# Binder design against an AraC family transcriptional regulator

The target was an AraC family transcriptional regulator from Eubacteriales.

Target sequence: MIYLELFLLDIIQSHSSVQTTPPVRHPGFFEDASPNRKKRLEPILQYMQFHICERLTLSTICEKFSLSRSSLQTLFHNEKGCGAMEYFSELKIQRAKDIIRDGNMNFTEIAYYLSYSSLPYFSRCFKKSTGMSPAKYASSVKGISQALKNAPARSAPVREA

Starting binder sequence: SRALLIEIKYGLIRVAEIAAEEGDYQYALAGLQIALRLMAKNTKNPELKKKFEEYEKYVENVMKNFKDDPEVLKKEYKKTLEKAKKFLKDFLQ

Structure prediction before any mutation:
Amino acid sequence: MIYLELFLLDIIQSHSSVQTTPPVRHPGFFEDASPNRKKRLEPILQYMQFHICERLTLSTICEKFSLSRSSLQTLFHNEKGCGAMEYFSELKIQRAKDIIRDGNMNFTEIAYYLSYSSLPYFSRCFKKSTGMSPAKYASSVKGISQALKNAPARSAPVREA
Amino acid sequence: SRALLIEIKYGLIRVAEIAAEEGDYQYALAGLQIALRLMAKNTKNPELKKKFEEYEKYVENVMKNFKDDPEVLKKEYKKTLEKAKKFLKDFLQ
């Protein structure tokens, strides 16, 4: 069906009408009456997910949510155990794992999609986060898929290690 | 999965538009090329597949041959988007 492709190309040409936030879900917007740290964090996490392909900066997030740098970092350290931009980098790597499992993009294209400055830099970040290169990870998930095909009927997922 | 591929195509288009807004048409064309390749891969219609492959290869050649010419890259980015949109509209009629 070609309507999706036409819709996507129309979005490129008329980007001013593109929705910036998917209508996901948790009513964080409606929780102004009873805020707490987890409820303050959730809109920021949703923003990060929606913008996963972009180069967000600490300043961009601070401006969007009217937070100081110190307040944003304190919130993330308290709730996630790391800084906001470290957390965003981890989200990108988890997304990269999903894209590798999908098998439709090469590593240069994945690095592009996630807005890494280069393939070598993407590979270093991926290895730092997962313990293995993107290529080794791709091989391990293909090995799991092959094992499932060869399993004689009641395949529980095979551990990679 | 199909949901993941939709998100990737949307994200590639968004990255390409941001790059174009910043005046980096080499980067914008790279995103468009990947999106066209995925559109060609995901369609079962042979005419659409052939046309998306044609546009993908055209963009690849533009990027290779004019990497040092920002005005040509800008022109070709916009031209390719217009051609692809017109083709899809005509195809639907």
């Amino acid at each position: 069906m070609i309507y999706l492709e036409l819709f996507l190309l129309d979005i490129i040409q008329s980007h001013s009408s593109v929705q910036t936030t998917p209508p996901v879900r948790h009513p964080g917007f409606f929780e102004d009456a009873s805020p707490n740290r987890k409820k303050r964090l959730e809109p920021i996490l949703q923003y990060m997910q929606f913008h996963i392909c972009e180069r967000l900066t600490l300043s961009t997030i601070c401006e969007k949510f009217s937070l100081s740098r110190s307040s944003l970092q304190t919130l993330f350290h308290n709730e996630k155990g790391c800084g906001a931009m470290e957390y965003f980098s981890e989200l990108k790597i988890q997304r990269a794992k999903d894209i590798i499992r999908d098998g439709n993009m090469n590593f240069t294209e994945i690095a592009y999609y996630l807005s890494y400055s280069s393939l070598p830099y993407f590979s270093r970040c991926f290895k730092k986060s997962t313990g293995m290169s993107p290529a080794k990870y791709a091989s391990s998930v293909k090995g799991i898929s092959q094992a499932l095909k060869n399993a004689p009927a009641r395949s529980a997922p095979v551990r990679e290690a | 999965s199909r949901a993941l591929l939709i998100e990737i195509k949307y994200g590639l288009i968004r990255v390409a538009e941001i790059a174009a807004e910043e005046g980096d048409y080499q980067y914008a064309l790279a995103g468009l090329q990947i999106a066209l390749r995925l559109m060609a891969k995901n369609t079962k219609n042979p005419e659409l597949k052939k046309k998306f492959e044609e546009y993908e290869k055209y963009v690849e050649n533009v990027m290779k041959n004019f990497k040092d010419d920002p005005e040509v890259l800008k022109k070709e980015y916009k031209k390719t988007l217009e051609k692809a949109k017109k083709f899809l509209k005509d195809f639907l009629q």

All structures and outcomes below are computed predictions, unconfirmed by experiment.

1. Glu7Asp with Ala28Ile greatly weakened predicted binding relative to the baseline, the best design so far, here the starting binder. Binder Glu7 had formed a salt bridge with target Arg95, while Ala28 only grazed target Tyr112. The shorter aspartate may have fallen short of Arg95, but the variant could not be placed reliably, and either substitution could have been responsible.

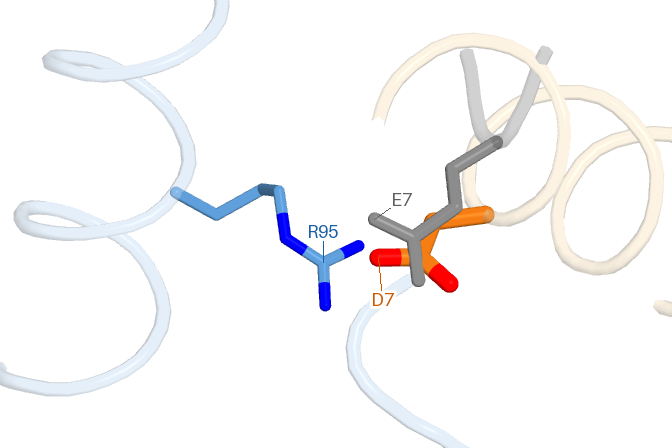
Glu7Asp beside target Arg95, with the old side chain in gray, the new one in orange and the target in blue. In every panel, a dashed line is a polar contact in that particular model; the description keeps to bonds found in a majority of the models.

2. For the Ile18Lys and Gly31Met variant, the modelled interface was worse. Binder Ile18 had rested against target Glu54, which lysine hardly reached. Met31 lay against target Tyr112 but lacked the backbone hydrogen bond Gly31 had made to it. The binder shifted, and its Leu12 and Val15 lost their packing with that tyrosine, suggesting that a side chain at position 31 crowded the site.

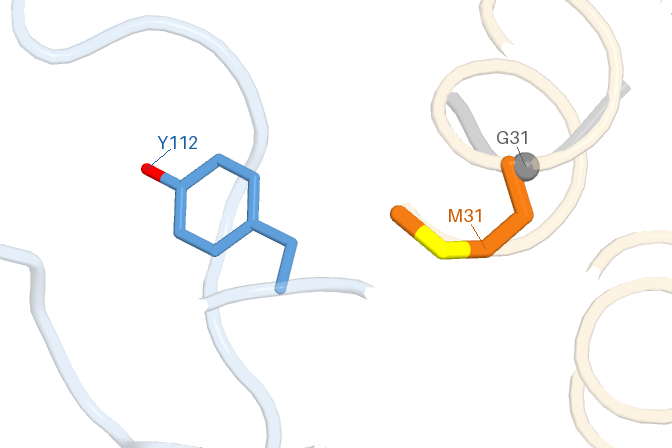
Gly31Met near target Tyr112, with the old binder overlaid on the new pose.

3. Ala28Trp with Ala30Phe seemed to hurt predicted binding. Both binder alanines had only brushed target Tyr112. Trp28 did no more, whereas Phe30 packed against target Glu109 and Tyr112. The binder moved, however, parting its Leu5 from target Asn104 and its Leu38 from target Met105, and such losses may have outweighed the new contacts.

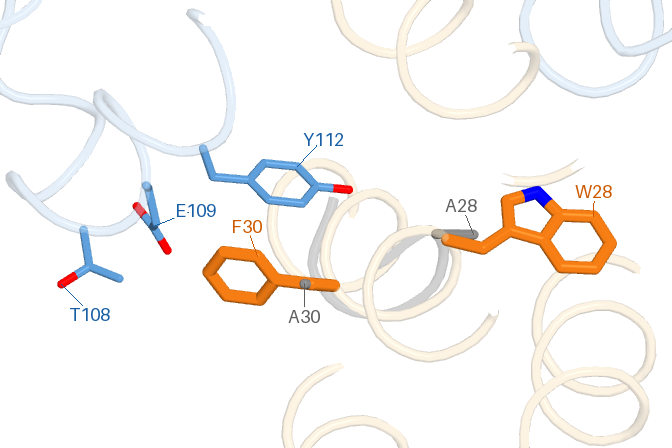
Ala30Phe and Ala28Trp with target Thr108, Glu109 and Tyr112.

4. The Ile8Asp and Phe52Pro variant was predicted to engage the target far less strongly than the baseline did. Binder Ile8 had nestled among target Ile99, Met105 and Tyr113, while Phe52 scarcely met the target. No dependable pose emerged. A charge in that hydrophobic patch would probably be costly, and proline could also have disrupted the binder's third helix.

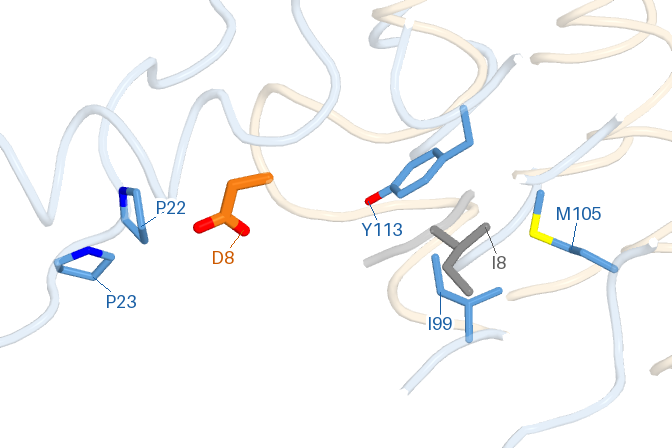
Ile8Asp overlaid on the earlier pose, with target Ile99, Met105 and Tyr113.

5. Carrying Leu12Gln and Glu17Arg, the binder formed a much weaker computed interaction than the baseline. Its Leu12 had packed against target Tyr112 and Tyr113. Glutamine kept both neighbours and added target Met105, but the pose changed and binder Ile8 lost Tyr113. Position 17 had no consistent contact in either form. A polar amide plausibly suited this aromatic surface less well than leucine.

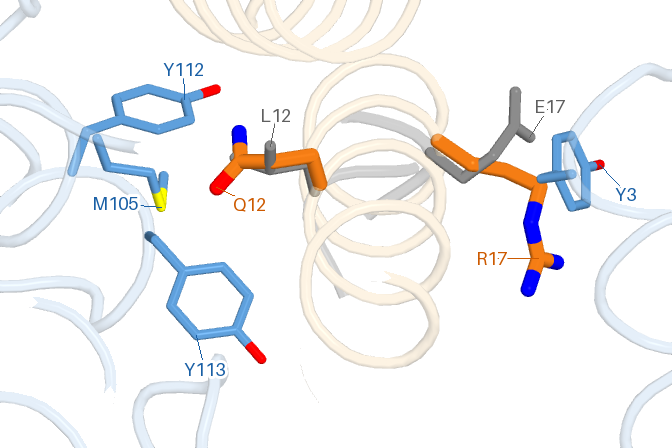
Leu12Gln and Glu17Arg with target Met105, Tyr112 and Tyr113, the old binder overlaid on the new pose.

6. The predicted outcome of Leu48Ala with Lys85Glu was essentially no change, and the baseline stayed. Binder position 48 had no regular target partner before or after. Position 85 traded glancing contacts with target Leu9 and Gln13 for one with Ile2. Although the pose shifted, both positions appeared peripheral.

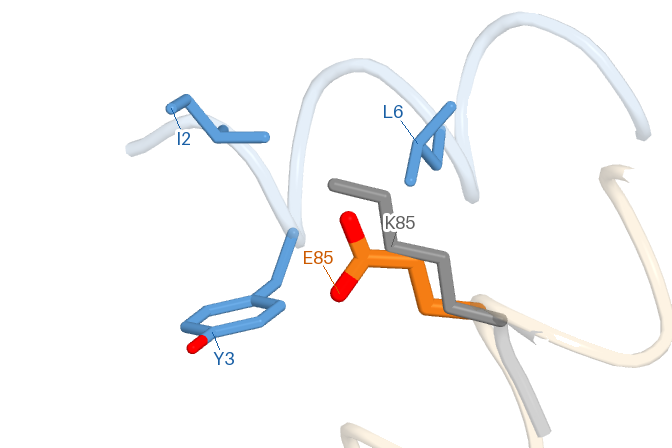
Lys85Glu with target Ile2, Tyr3 and Leu6, the old binder overlaid on the new pose.

7. Ala28Tyr with Arg37Tyr sharply weakened predicted binding relative to the baseline. Arg37, on the binder's second helix, had made a salt bridge with target Glu109 and a hydrogen bond to the backbone of target Asn104. Tyrosine could not supply that positive charge, though added bulk at position 28 may also have mattered. The variant's placement was too uncertain to show new contacts.

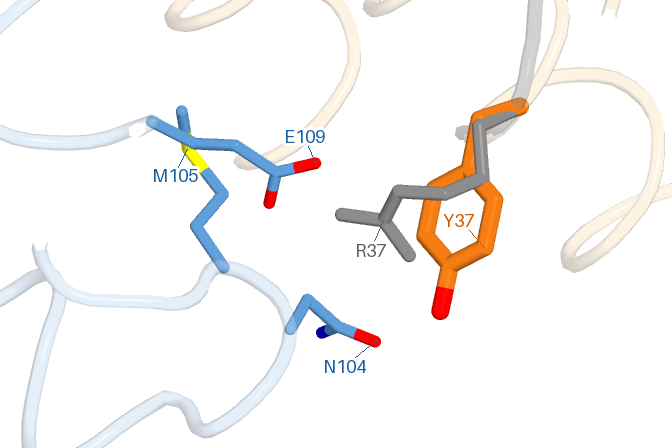
Arg37Tyr overlaid on the earlier pose, with target Asn104, Met105 and Glu109.

8. For the Leu5Val and Arg37Val variant, the modelled interface was far worse. Binder Leu5 had leaned on target Asn104, whereas the shorter valine only skimmed it and Asp102. Val37 lost both of the arginine's polar interactions. This second large loss on replacing Arg37 pointed to a need for its reach and charge, although neither variant changed it alone.

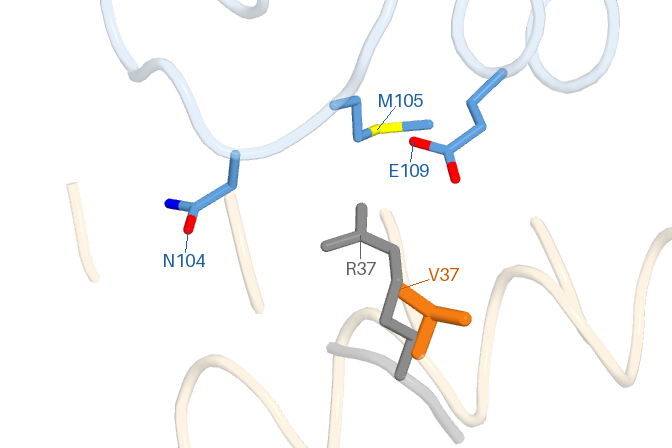
Arg37Val with target Asn104, Met105 and Glu109.

9. Tyr27His with Ala28Leu seemed to hurt predicted binding severely. Binder His27 still lay against target Tyr112 but lacked the backbone hydrogen bond of Tyr27, and Leu28 merely grazed target His15. As the binder shifted, its Ile8 lost target Ile99 and its Leu12 lost Tyr112, so the damage may have spread to the first helix's hydrophobic contacts.

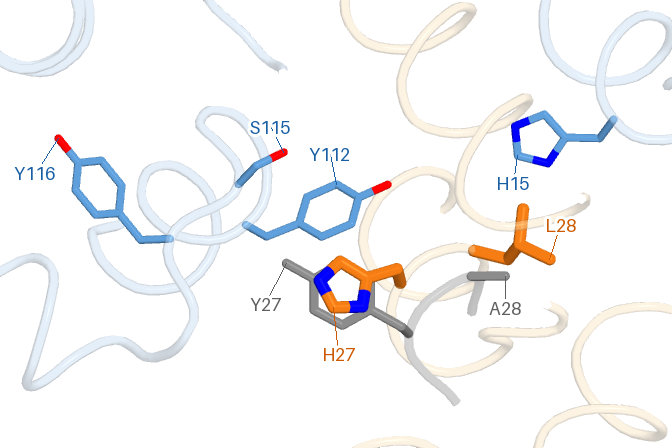
Tyr27His and Ala28Leu with target His15, Tyr112, Ser115 and Tyr116.

10. The Ala30Gln and Lys79Glu variant was predicted to engage the target more strongly and became the baseline. Binder Gln30 packed against target Tyr112, which alanine had hardly reached, while position 79 had no lasting contact either way. Fuller coverage of the tyrosine was a plausible explanation, but the substitutions were not tested separately.

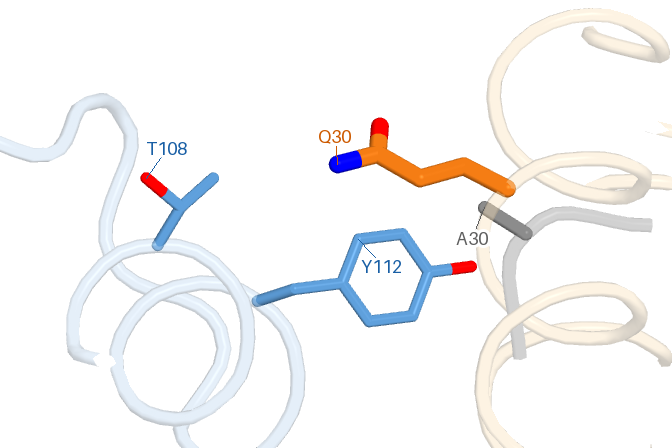
Ala30Gln with target Thr108 and Tyr112.

11. Carrying Tyr27Phe and Gln30Tyr, the binder formed a computed interaction that roughly matched the baseline, and neither substitution was kept. Both new rings maintained packing with target Tyr112 and reached target Pro157. Phe27 also retained the backbone hydrogen bond, which needs no side-chain hydroxyl. In the shifted pose, binder Glu22 and Asp24 gained salt bridges to target Arg159, without evident net benefit.

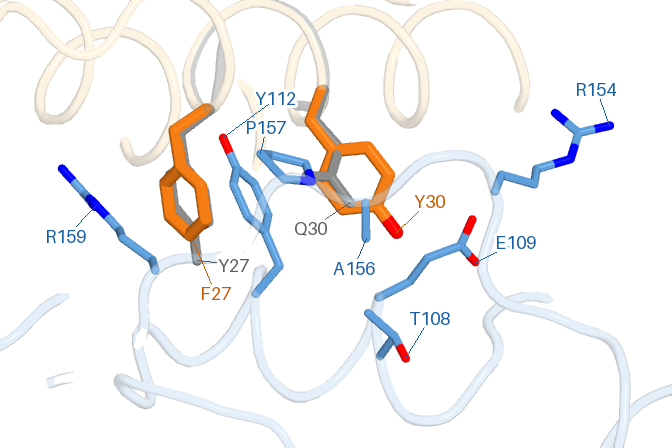
Tyr27Phe and Gln30Tyr with target Tyr112, Ala156, Pro157 and Arg159, the old binder overlaid on the new pose.

12. The predicted outcome of Glu7Leu with Glu82Phe was a large loss. Leucine could not keep binder Glu7's salt bridge to target Arg95, and position 82 had no consistent partner before or after. The binder moved, and its Ser1 and Leu4 lost their hold on target Asp102. Together with the first variant, this suggested that Glu7 helped to position the first helix.

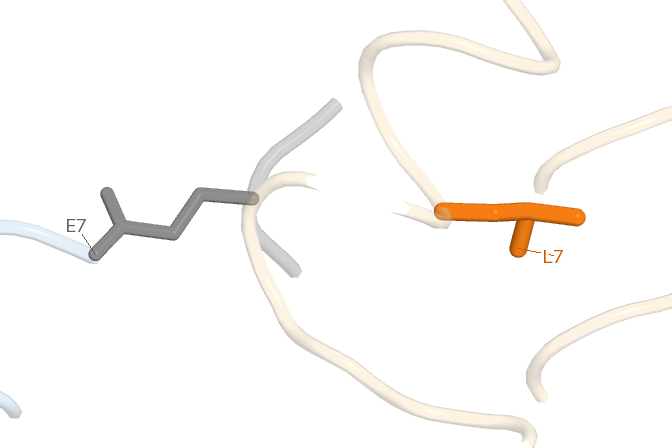
Glu7Leu, with the old binder overlaid on the new pose and no target residue near enough to draw.

13. Gln26Lys with Glu56Arg left predicted binding about unchanged, so the baseline was retained. The pose shifted, but neither binder position, on the second and third helices respectively, held a persistent target contact before or after. The added positive charges apparently found no partner.

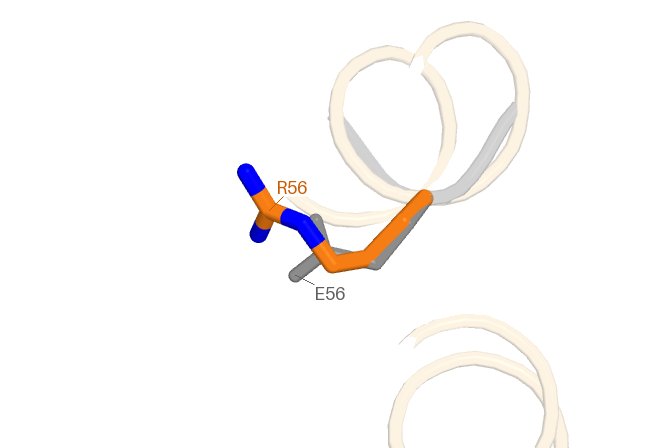
Glu56Arg, with the old binder overlaid on the new pose and no target residue within drawing range.

14. For the Tyr55Arg and Met63Arg variant, the modelled interface was better, and both substitutions joined the baseline. Neither the old nor the new side chains, on the binder's third helix, touched the target consistently. The pose shifted, and binder Tyr10 and Ile13 lost packing with target Ile11 and Leu8, respectively. These contacts did not explain the gain.

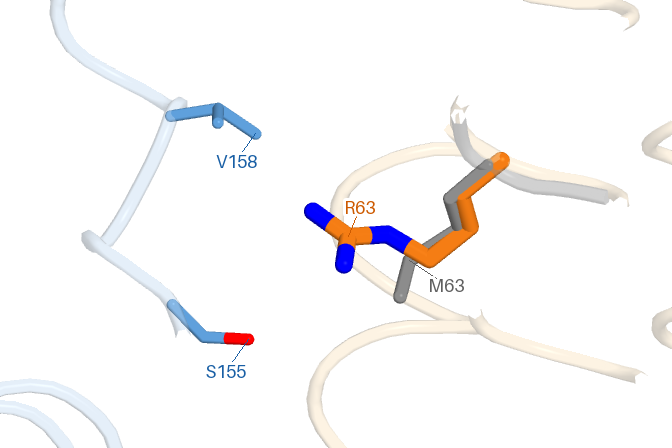
Met63Arg with target Ser155 and Val158, the old binder overlaid on the new pose.

15. Ile8Gln with Leu12Asn seemed to hurt predicted binding greatly. Binder Gln8 stayed against target Ile99 and Met105 and gained a hydrogen bond to Asp102, but lost Tyr113. Binder Asn12 kept target Tyr113 and lost Tyr112. New hydrogen bonding in the altered pose apparently could not repay the loss of hydrophobic packing.

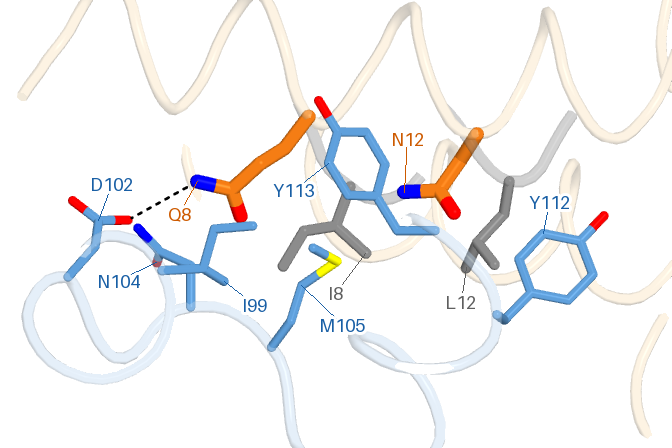
Ile8Gln and Leu12Asn with target Ile99, Asp102, Met105, Tyr112 and Tyr113.

16. The Ile8Val and Tyr27Leu variant was predicted to engage the target far less strongly than the baseline did. No trustworthy pose was found. Valine may have underfilled binder Ile8's site among target Ile99, Met105 and Tyr113, while leucine removed the ring that had rested on target Tyr112. Hydrophobic character alone seemed insufficient at one or both positions.

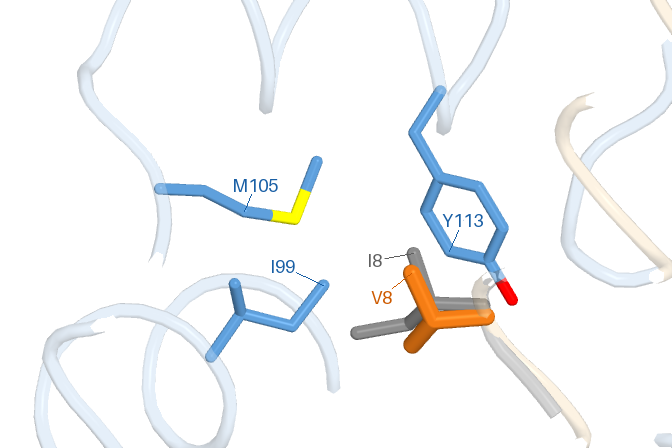
Ile8Val overlaid on the earlier pose, with target Ile99, Met105 and Tyr113.

17. Carrying Lys9Leu and Glu56Arg, the binder formed a stronger computed interaction and became the baseline. Neither position had a stable target contact before or after, and binder Leu5 lost its packing with target Asn104, so the contacts offered no explanation. Glu56Arg had appeared in a neutral variant, but with another partner and baseline, so Lys9Leu could not take sole credit.

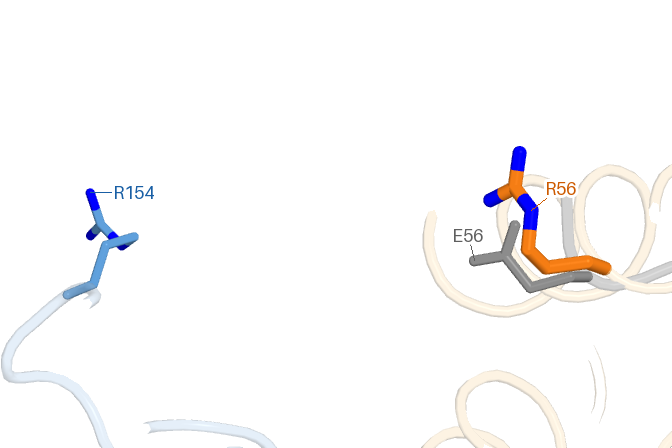
Glu56Arg with target Arg154.

18. The predicted outcome of Asp24Phe with Ile34Phe was a large loss. Binder Ile34 had fitted against target Glu109 and Tyr112, while Asp24, in a binder loop, only brushed target Arg159. A ring at position 34 may have been too bulky, or the loop may have been disturbed, but the variant gave no reliable pose from which to judge.

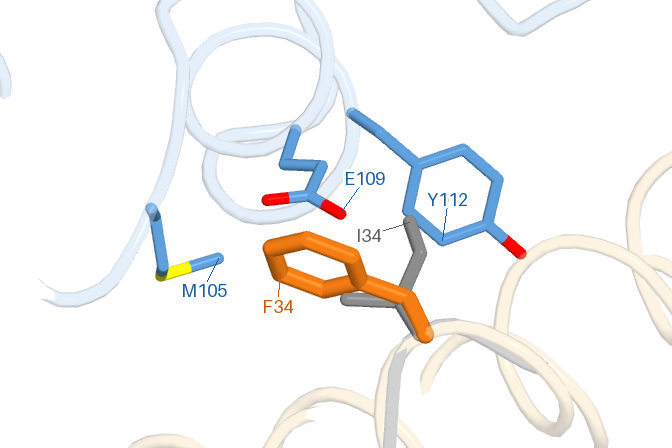
Ile34Phe overlaid on the earlier pose, with target Met105, Glu109 and Tyr112.

The best design overall was variant 17, which carried Lys9Leu, Ala30Gln, Tyr55Arg, Glu56Arg, Met63Arg and Lys79Glu and was predicted to bind far better than the starting binder.

Final binder sequence: SRALLIEILYGLIRVAEIAAEEGDYQYALQGLQIALRLMAKNTKNPELKKKFEERRKYVENVRKNFKDDPEVLKKEYKETLEKAKKFLKDFLQ

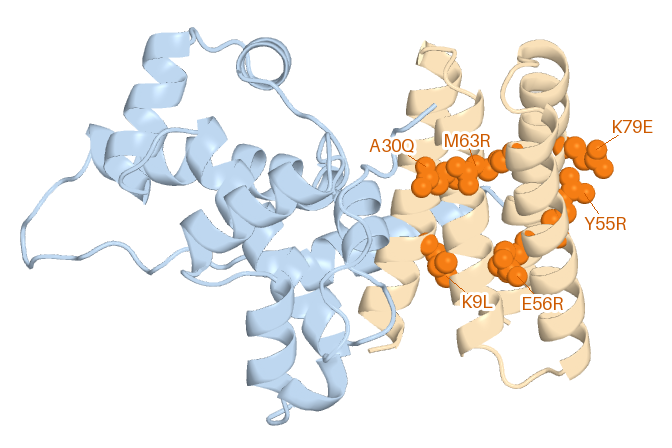
The whole final complex, with the target in pale blue, the binder in pale orange and side chains that differ from the start as orange spheres.

The predictions favored a binder whose first two helices covered target Ile99, Met105, Tyr112 and Tyr113 with closely fitting side chains. On the binder, that meant isoleucine at 8 and 34, leucine at 12, tyrosine or phenylalanine at 27, and glycine at 31 to leave room for the target's Tyr112. Glutamine or tyrosine at 30 could pack against the same residue. Around this patch, the predictions favored salt bridges from binder Glu7 to target Arg95 and from binder Arg37 to target Glu109.

The changes to avoid, by these predictions, were polar residues at binder positions 8 and 12, extra bulk at 31 and 34, and loss of reach or charge at 7 and 37. Every variant that enlarged binder Ala28 also fared worse. Gains came with the central contacts preserved and mostly involved positions outside them, including arginines on the third helix. Because all substitutions came in pairs, each single-position preference remained an inference.